# What Does a Halomonas DUF4376 Domain Ask of an Antibody?

Target, a DUF4376 domain-containing protein from Halomonas: MSWLNDAEVKTADDLSREDKDKLISRIESQRKEQEAFGVVINGIRYSGDPCNRAALLEVVQFAREAQQTTFAAWKDSDGQFHANHPLSEVEQALHAIAQRRGALIALEGEYQAQVVRGEIGDINSLN

Starting antibody Fv, each chain numbered sequentially from its first residue: VH: QVQLLQSGAELVRPGSSVKISCKASGYAFSFHGIHWVKQRPGQGLEWIGQINLVEDSIHYNGNFRDKATLTADKSSSTAYMHLSSLTSEDSAVYFCARPLGPFTLAKYWGQGTLVTVSA VL: DIQMTQSPASLSVSVGETVTITCRASENIGKQLIWYQQKQGKSPQLLVYAASKLLDGVPSRFSGSGSGTQYSLKINSLQSEDFGSYYCQHYSEEHATFGAGTKLEIK

Structure prediction before any mutation:
């Protein structure tokens, strides 16, 4: 009965839905990790994770409502304290975080489209 | 496992040029950048520059702006450094490295490429 | 550009001793400082970032400290695998500057 050798080389199109889902999950995880590192402005790191993005929005809103242009003390994302920290830099950081997140999400989408189309089928291509 | 694999050693004449490759695997290449570092024999480390693939930006050490050109091919997950007008002072090991986030600090390094410029 | 002055250039020490290596920056760098270890013939290995934060897997006998323009790396109870070269580096989003290095040799 078994007449054919099963020597077929697996292609990108032979990936199971489970394998594609794993690769898509890995891509998303790597995007989130890179998003969380955030940005650096004048040597000060502002992390880009959802919690810090929300905190930055909150403190900027409060500073604007209070007509404050500085923070008496600013704790950066590496645990360092900065006196009389300018609101304008925090606003710059918030905008940069949003731009970086947008760029990373666009790249994630490009990778995922390639997985779905079978153009990245070898699990080792992203390892 | 993150890996940066560099092209092999080069033996070249003064006045020529060389292009060193750095092929990345084990991660999503376009989410990161690549740094390049020079080390002359028995000497310290010298930062050459970086290419950031997220923002598509390139920054050079001023000492290398007329010496090195950084490029990358996202489709092949490969970064390149072209060194021009080679002299004996360019004889060194050249490393590529992947920065951590948007910073110029690096956790993952290539194995190095020896370039020897000899008459 | 920021200049990094690293000292000493070399040390000859025995296993079990405590070693301190220093770096001075030409201006306040806000603890944006890395320490690397490099074994002969190998690529650099990250030890410490943000002046004092040890990378996971780095032995606790290593510690970084400092602020402003003055930074140090301390190695307590030196082990045979700790011999090699050490470099500080200032880091930022657009530039990096290495110290000249410290060669740590067995006495």
């Amino acid at each position: 009965m078994s007449w054919l050798n099963d020597a077929e080389v697996k292609t990108a199109d032979d990936l199971s839905r489970e394998d594609k889902d794993k690769l898509i999950s890995r891509i998303e995880s790597q995007r989130k990790e890179q998003e969380a590192f955030g940005v650096v402005i004048n040597g000060i790191r502002y992390s880009g994770d959802p919690c810090n993005r929300a905190a930055l929005l909150e403190v900027v809103q409060f500073a604007r409502e209070a007509q404050q242009t500085t923070f008496a003390a600013w704790k950066d994302s590496d645990g360092q304290f900065h006196a009389n920290h300018p609101l304008s830099e925090v606003e710059q950081a918030l905008h940069a975080i949003a731009q970086r997140r947008g760029a990373l999400i666009a790249l994630e989408g490009e990778y995922q489209a390639q997985v779905v189309r079978g153009e990245i089928g070898d699990i080792n291509s992203l390892n | 496992q993150v890996q940066l694999l560099q092209s092999g050693a080069e033996l070249v004449r003064p006045g020529s040029s060389v292009k060193i490759s750095c092929k990345a695997s084990g991660y999503a290449f376009s989410f990161h950048g690549i740094h390049w570092v020079k080390q002359r024999p028995g000497q310290g480390l010298e930062w050459i520059g970086q290419i950031n693939l997220v923002e598509d930006s390139i920054h050079y050490n001023g000492n290398f702006r007329d010496k090195a050109t950084l490029t990358a091919d996202k489709s092949s997950s490969t970064a390149y450094m072209h060194l021009s007008s080679l002299t004996s002072e360019d004889s060194a090991v050249y490393f590529c490295a992947r920065p951590l986030g948007p910073f110029t600090l690096a956790k993952y390094w290539g194995q190095g490429t020896l370039v020897t410029v000899s008459a | 550009d920021i200049q990094m002055t690293q000292s000493p250039a070399s040390l000859s020490v025995s296993v079990g001793e405590t070693v301190t290596i220093t770096c001075r920056a030409s201006e306040n760098i806000g603890k944006q400082l890395i320490w690397y270890q490099q074994k002969q013939g190998k690529s650099p290995q990250l030890l410490v970032y943000a002046a004092s934060k040890l990378l996971d897997g780095v032995p606790s006998r290593f510690s970084g400290s400092g602020s402003g323009t003055q930074y140090s790396l301390k190695i307590n109870s030196l082990q045979s695998e700790d011999f090699g070269s050490y470099y500080c580096q200032h880091y930022s989003e657009e530039h990096a500057t290495f110290g000249a290095g410290t060669k740590l040799e067995i006495k």

Every structure here is modelled, and every effect on binding is judged in silico from how a model rates the interface; nothing is measured, and whether any of these designs really binds is unknown.

## 1. Light-chain E93→L

The starting design is the first current lead. What happens when E93, in the third light-chain loop (CDR-L3), gives up its negative charge for the greasy side chain of leucine?

The mutant ranks far lower than the current lead, which stays as it is. In the lead, light-chain E93 only grazes target V40. For the mutant, the model settles on no arrangement it trusts, so there are no new contacts to compare. The old contact doesn't explain so large a drop either: leucine might have been expected to suit a valine neighbor.

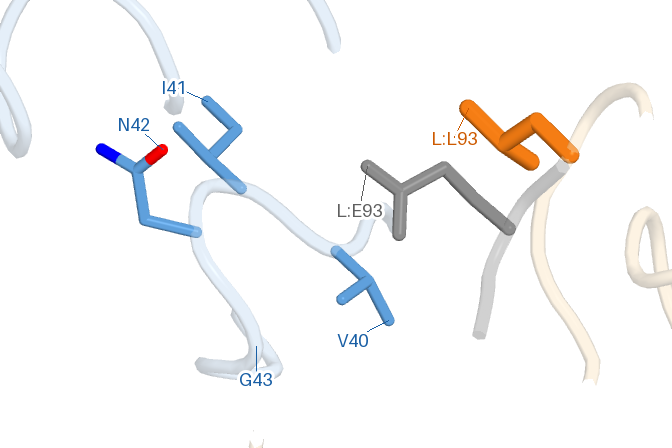
Close-up of light-chain E93→L near target V40, I41, N42 and G43, with the old side chain in gray, the new one in orange and the target's residues in blue. These views use one predicted model apiece and draw its polar contacts as dashes; some don't hold up in repeat predictions, and the text doesn't count them.

## 2. Heavy-chain F31→L

F31 sits in the first heavy-chain loop (CDR-H1). Can leucine, also greasy but smaller and without a ring, stand in for it?

This mutant ranks far lower, and the swap is not kept. In the current lead, heavy-chain F31 nestles among seven target residues: I27, Q30, R31, L104, L107, E108 and Y111. With leucine, the model again offers no placement it is sure of. A likely reason is that leucine is too small to replace the broad aromatic ring across so many neighbors.

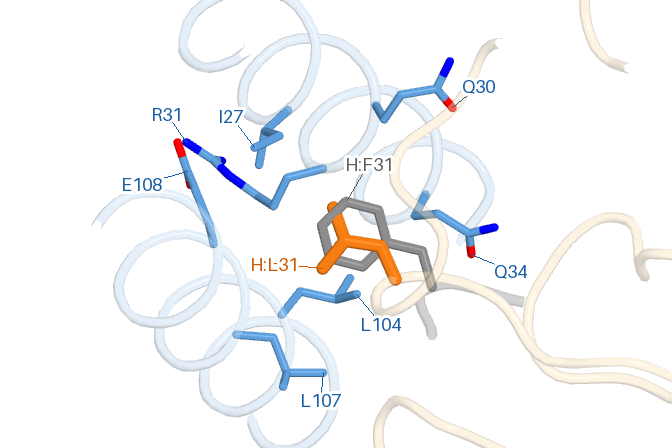
Close-up of heavy-chain F31→L with target I27, Q30, R31, Q34, L104, L107 and E108.

## 3. Heavy-chain Y27→G

Y27 opens the same CDR-H1 region. What if its whole side chain is removed, leaving glycine?

The mutant ranks lower, so the starting design remains the current lead. Before the swap, the backbone of heavy-chain Y27 shares a hydrogen bond with the backbone of target L126. Afterwards that bond is gone, and G27 comes only lightly near target Q30 and I123. Elsewhere, light-chain K53 now lies close to target R45, two positive charges side by side. Since the lost bond belongs to the backbone, the harm may come from glycine's extra flexibility, though the contacts can't prove it.

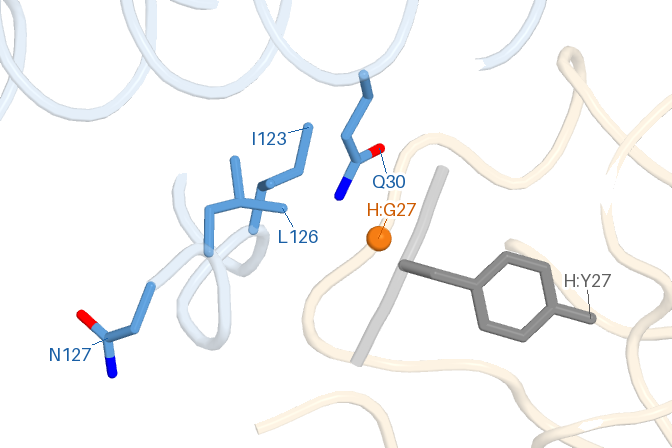
Close-up of heavy-chain Y27→G with target Q30, I123, L126 and N127.

## 4. Light-chain G30→K + Q32→Y

Both positions lie in the first light-chain loop (CDR-L1). What does the pair of swaps do, one adding a long positive side chain and the other an aromatic ring with a hydroxyl?

The double mutant ranks higher and becomes the current lead, carrying both swaps forward. Light-chain G30 merely approaches target Q80; K30 forms a hydrogen bond to Q80, but through its backbone rather than its charged end. Light-chain Q32 rests against target G43; Y32 keeps that contact and adds a hydrogen bond to target D78. Tyrosine's ability to combine surface contact with a polar bond probably suits this spot, but the swaps arrive together, so neither can claim the gain alone.

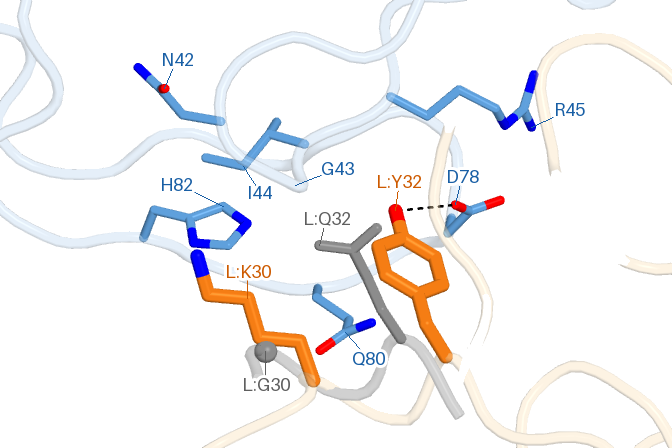
Close-up of light-chain G30→K and Q32→Y with target N42, G43, I44, R45, D78, Q80 and H82.

## 5. Heavy-chain F31→L, on the current lead

Does the leucine swap at F31 fare differently now that the light chain has changed?

It doesn't: the mutant ranks far lower once more, and F31 stays. This time there are contacts to read. Heavy-chain F31 touches the same seven target residues as before, while L31 reaches only Q30, R31 and L107. Heavy-chain S30 loses its contact with target L107, and the salt bridge between heavy-chain E55 and target R100 disappears. Heavy-chain V54 does gain contact with L107, but that is small compensation. The picture fits the idea that leucine is too small for this site.

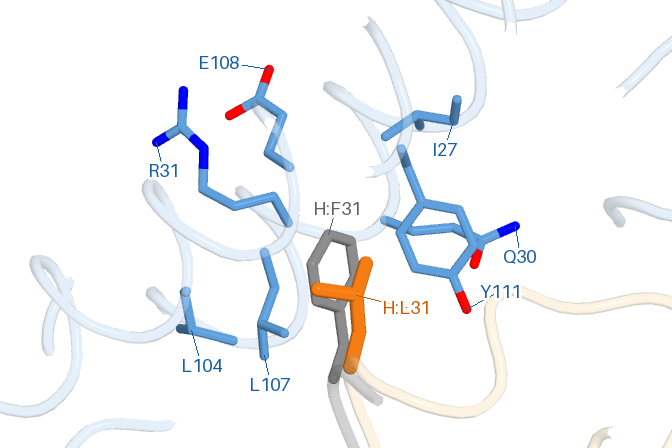
Close-up of heavy-chain F31→L with target I27, Q30, R31, L104, L107, E108 and Y111.

## 6. Heavy-chain G101→D

G101 lies in the third heavy-chain loop (CDR-H3). What follows from giving this bare position a short, negatively charged side chain?

The mutant ranks lower, and glycine is retained. Heavy-chain G101 has only faint contact with target Q34 and F37, whereas D101 rests firmly against F37. Heavy-chain H32 even gains a hydrogen bond to Q34. In exchange, heavy-chain L100 loses its hold on F37. More contact at one residue is evidently no guarantee of a better prediction; one possible reading is that a side chain here crowds the loop.

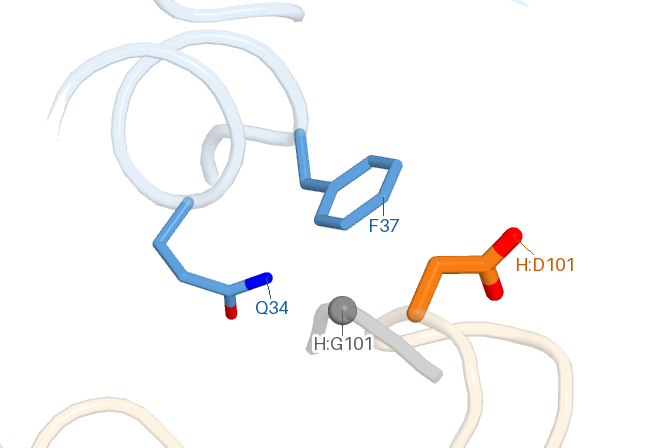
Close-up of heavy-chain G101→D with target Q34 and F37.

## 7. Heavy-chain L100→Y

Next door in CDR-H3, would tyrosine, larger and aromatic, serve better than L100 opposite the target?

It ranks lower, so leucine remains in the current lead. Heavy-chain L100 sits snugly against target F37, but Y100 only skims it. Two aromatic rings might be expected to get along, yet the model finds no such benefit. Perhaps tyrosine is simply too bulky for the space that leucine fills.

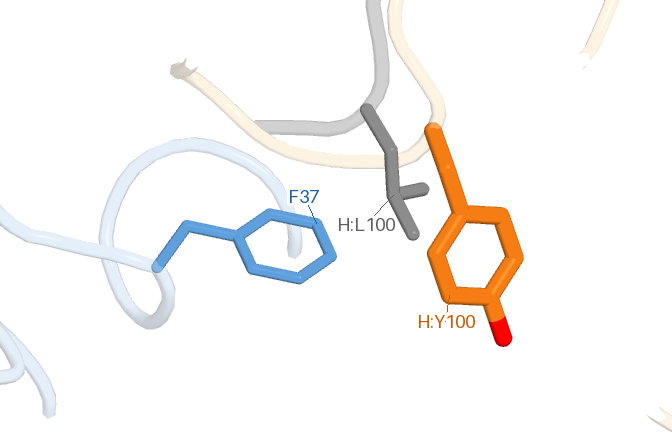
Close-up of heavy-chain L100→Y with target F37.

## 8. Heavy-chain G101→T

Can threonine, small and uncharged, succeed at G101?

This mutant also ranks lower than the current lead, which keeps its glycine. Heavy-chain T101 settles against target F37, and heavy-chain E55 gains contact with target R100. Against that, heavy-chain L100 lets go of F37, and light-chain E93 loses its contact with target V40. Because threonine carries no charge, charge alone can't account for the losses at this position; added bulk remains a plausible cause.

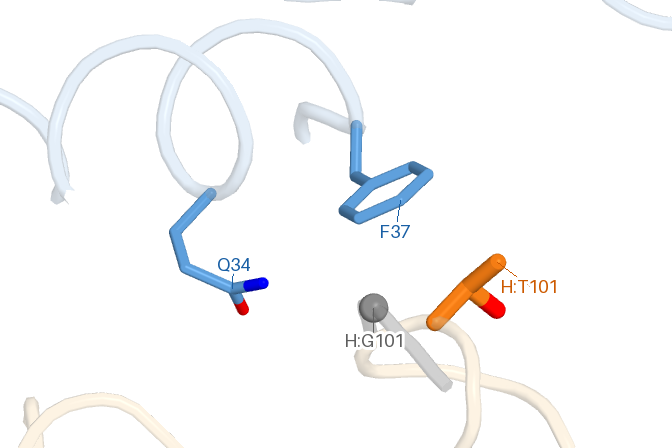
Close-up of heavy-chain G101→T with target Q34 and F37.

## 9. Heavy-chain G101→E

What about glutamate, which has a longer reach and could bring a negative charge toward the target's R100?

The mutant ranks lower, leaving the current lead unchanged. Heavy-chain E101 makes only glancing contact with target Q34, F37 and R100, little more than glycine had, and no salt bridge to R100 appears. Here, too, the extra side chain seems to cost more than it returns.

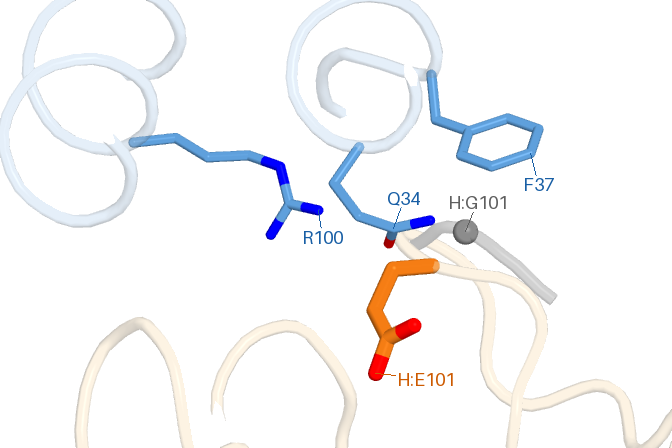
Close-up of heavy-chain G101→E with target Q34, F37 and R100.

## 10. Light-chain Y32→R

Back in CDR-L1, can arginine replace Y32, trading an aromatic ring for a flexible positive charge?

The two are level: the mutant ranks about the same, and the current lead keeps tyrosine. Light-chain Y32 rests on target G43 and hydrogen-bonds to target D78. R32 instead forms a salt bridge with D78, while its side chain hydrogen-bonds to the backbone of G43. Both residues engage the same two neighbors, which probably explains the tie: negatively charged D78 can accommodate either a polar or a positive partner.

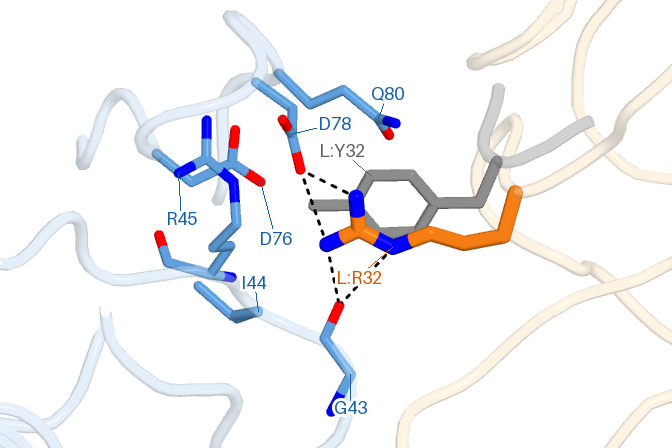
Close-up of light-chain Y32→R with target G43, I44, R45, D76, D78 and Q80.

## 11. Heavy-chain V54→K

V54 is in the second heavy-chain loop (CDR-H2). What becomes of the interface when this small greasy residue turns into a long, charged lysine?

The mutant ranks far lower and is set aside. In the current lead, heavy-chain V54 lies against target L104. With K54 the model commits to no placement, so the new contacts can't be read. Even so, a positive charge is a poor match for a greasy leucine, which may be part of the trouble.

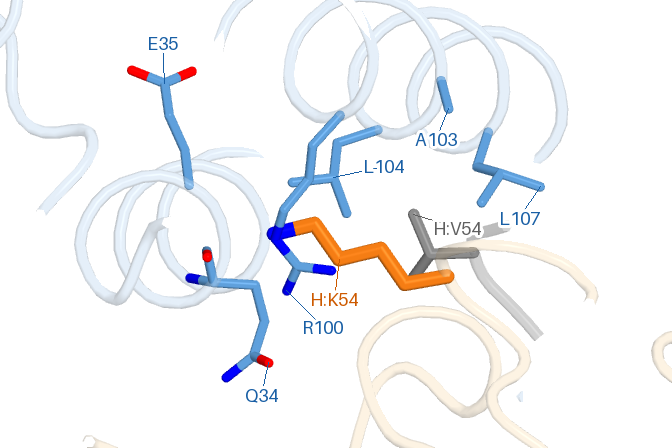
Close-up of heavy-chain V54→K, with the mutant laid onto the earlier design's pose, and target Q34, E35, R100, A103, L104 and L107.

## 12. Heavy-chain G101→V + light-chain Y32→I

What if both positions turn greasy at once, with valine in CDR-H3 and isoleucine in CDR-L1?

The double mutant ranks lower, and neither swap is adopted. Heavy-chain V101 presses against target F37, but heavy-chain L100 loses that same residue and heavy-chain F103 loses target R45. On the light chain, I32 just brushes target G43, and the hydrogen bond to D78 vanishes, as expected of a side chain with no polar group. The two swaps are not separated, so the blame can't be divided between them.

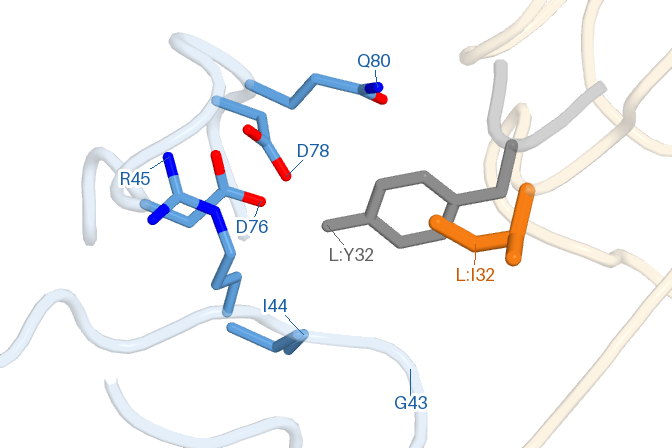
Close-up of light-chain Y32→I with target G43, I44, R45, D76, D78 and Q80.

## 13. Heavy-chain F103→Y

Does adding a single hydroxyl to the ring at F103, near the end of CDR-H3, make any difference?

It does: the mutant ranks higher and becomes the current lead, so Y103 is carried forward. Heavy-chain F103 lies against target V40 and R45; Y103 keeps both and adds a hydrogen bond to target D78. Light-chain Y32 gives up its contact with target G43 in the process. The likeliest reason for the gain is that tyrosine preserves the aromatic surface while offering D78 a polar partner.

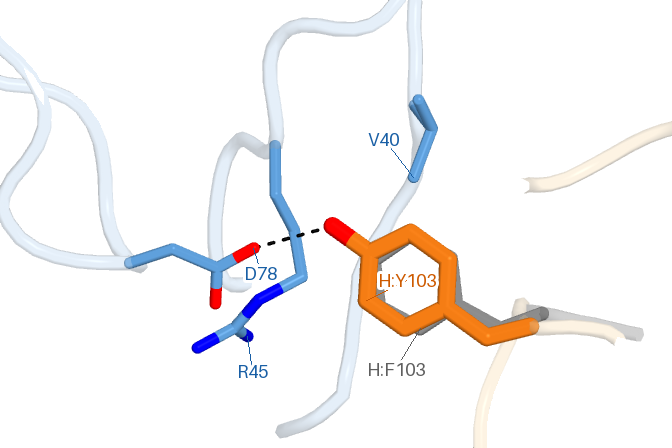
Close-up of heavy-chain F103→Y with target V40, R45 and D78.

## 14. Heavy-chain P102→L

Finally, how does the current lead respond when P102, the rigid residue beside Y103, becomes a flexible, greasy leucine?

The mutant ranks higher, and L102 joins the lead. Heavy-chain P102 touches target F37 and V40; L102 holds F37 and reaches V39 and R100 instead of V40. Heavy-chain Y103 also gains contact with F37, while heavy-chain L100 loses its own. Leucine's larger greasy side chain probably suits F37 and V39 well.

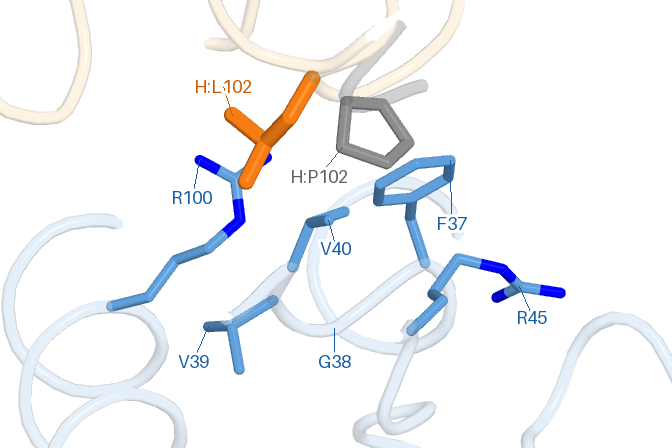
Close-up of heavy-chain P102→L with target F37, G38, V39, V40, R45 and R100.

## Which design ends up best?

The last mutant does, combining light-chain G30→K + Q32→Y with heavy-chain P102→L + F103→Y. It ranks far higher than the starting design, and the model is confident of its predicted interface.

Final design, heavy and light chains: VH: QVQLLQSGAELVRPGSSVKISCKASGYAFSFHGIHWVKQRPGQGLEWIGQINLVEDSIHYNGNFRDKATLTADKSSSTAYMHLSSLTSEDSAVYFCARPLGLYTLAKYWGQGTLVTVSA VL: DIQMTQSPASLSVSVGETVTITCRASENIKKYLIWYQQKQGKSPQLLVYAASKLLDGVPSRFSGSGSGTQYSLKINSLQSEDFGSYYCQHYSEEHATFGAGTKLEIK

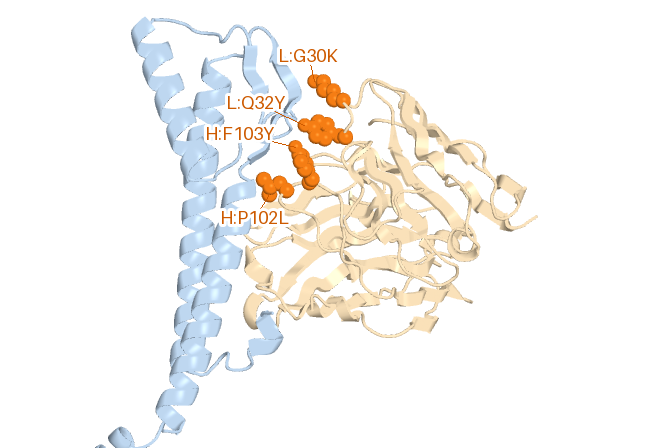
The whole final complex, with the target in pale blue, the binder in pale orange and the side chains that differ from the start as orange spheres.

## What does this target want from a binder?

The predictions favor a large aromatic residue at heavy-chain 31, set among the target's helices; leucine ranks far lower there both times. Heavy-chain 54 should stay small and greasy against L104, since lysine fares badly. Heavy-chain 27 is better as tyrosine than glycine.

In CDR-H3, the predictions favor leucine at 102, facing F37 and V39, and tyrosine at 103, which joins greasy contact to a hydrogen bond with D78. Position 101 is best left as glycine: aspartate, threonine and glutamate each rank lower, and valine does so alongside another swap. Leucine beats tyrosine at 100, although its contact with F37 is absent from the final model.

On the light chain, position 32 favors a side chain that can engage D78, whether tyrosine or arginine. Isoleucine looks unpromising, but it is tried only together with G101→V. Lysine at 30 comes as part of a successful pair, so its own value is unknown. E93 is best kept, for reasons the contacts leave open.

Above all, the predictions favor matching greasy surface with greasy or aromatic side chains, giving D78 a polar or positive partner, and not assuming that an extra contact means a better binder.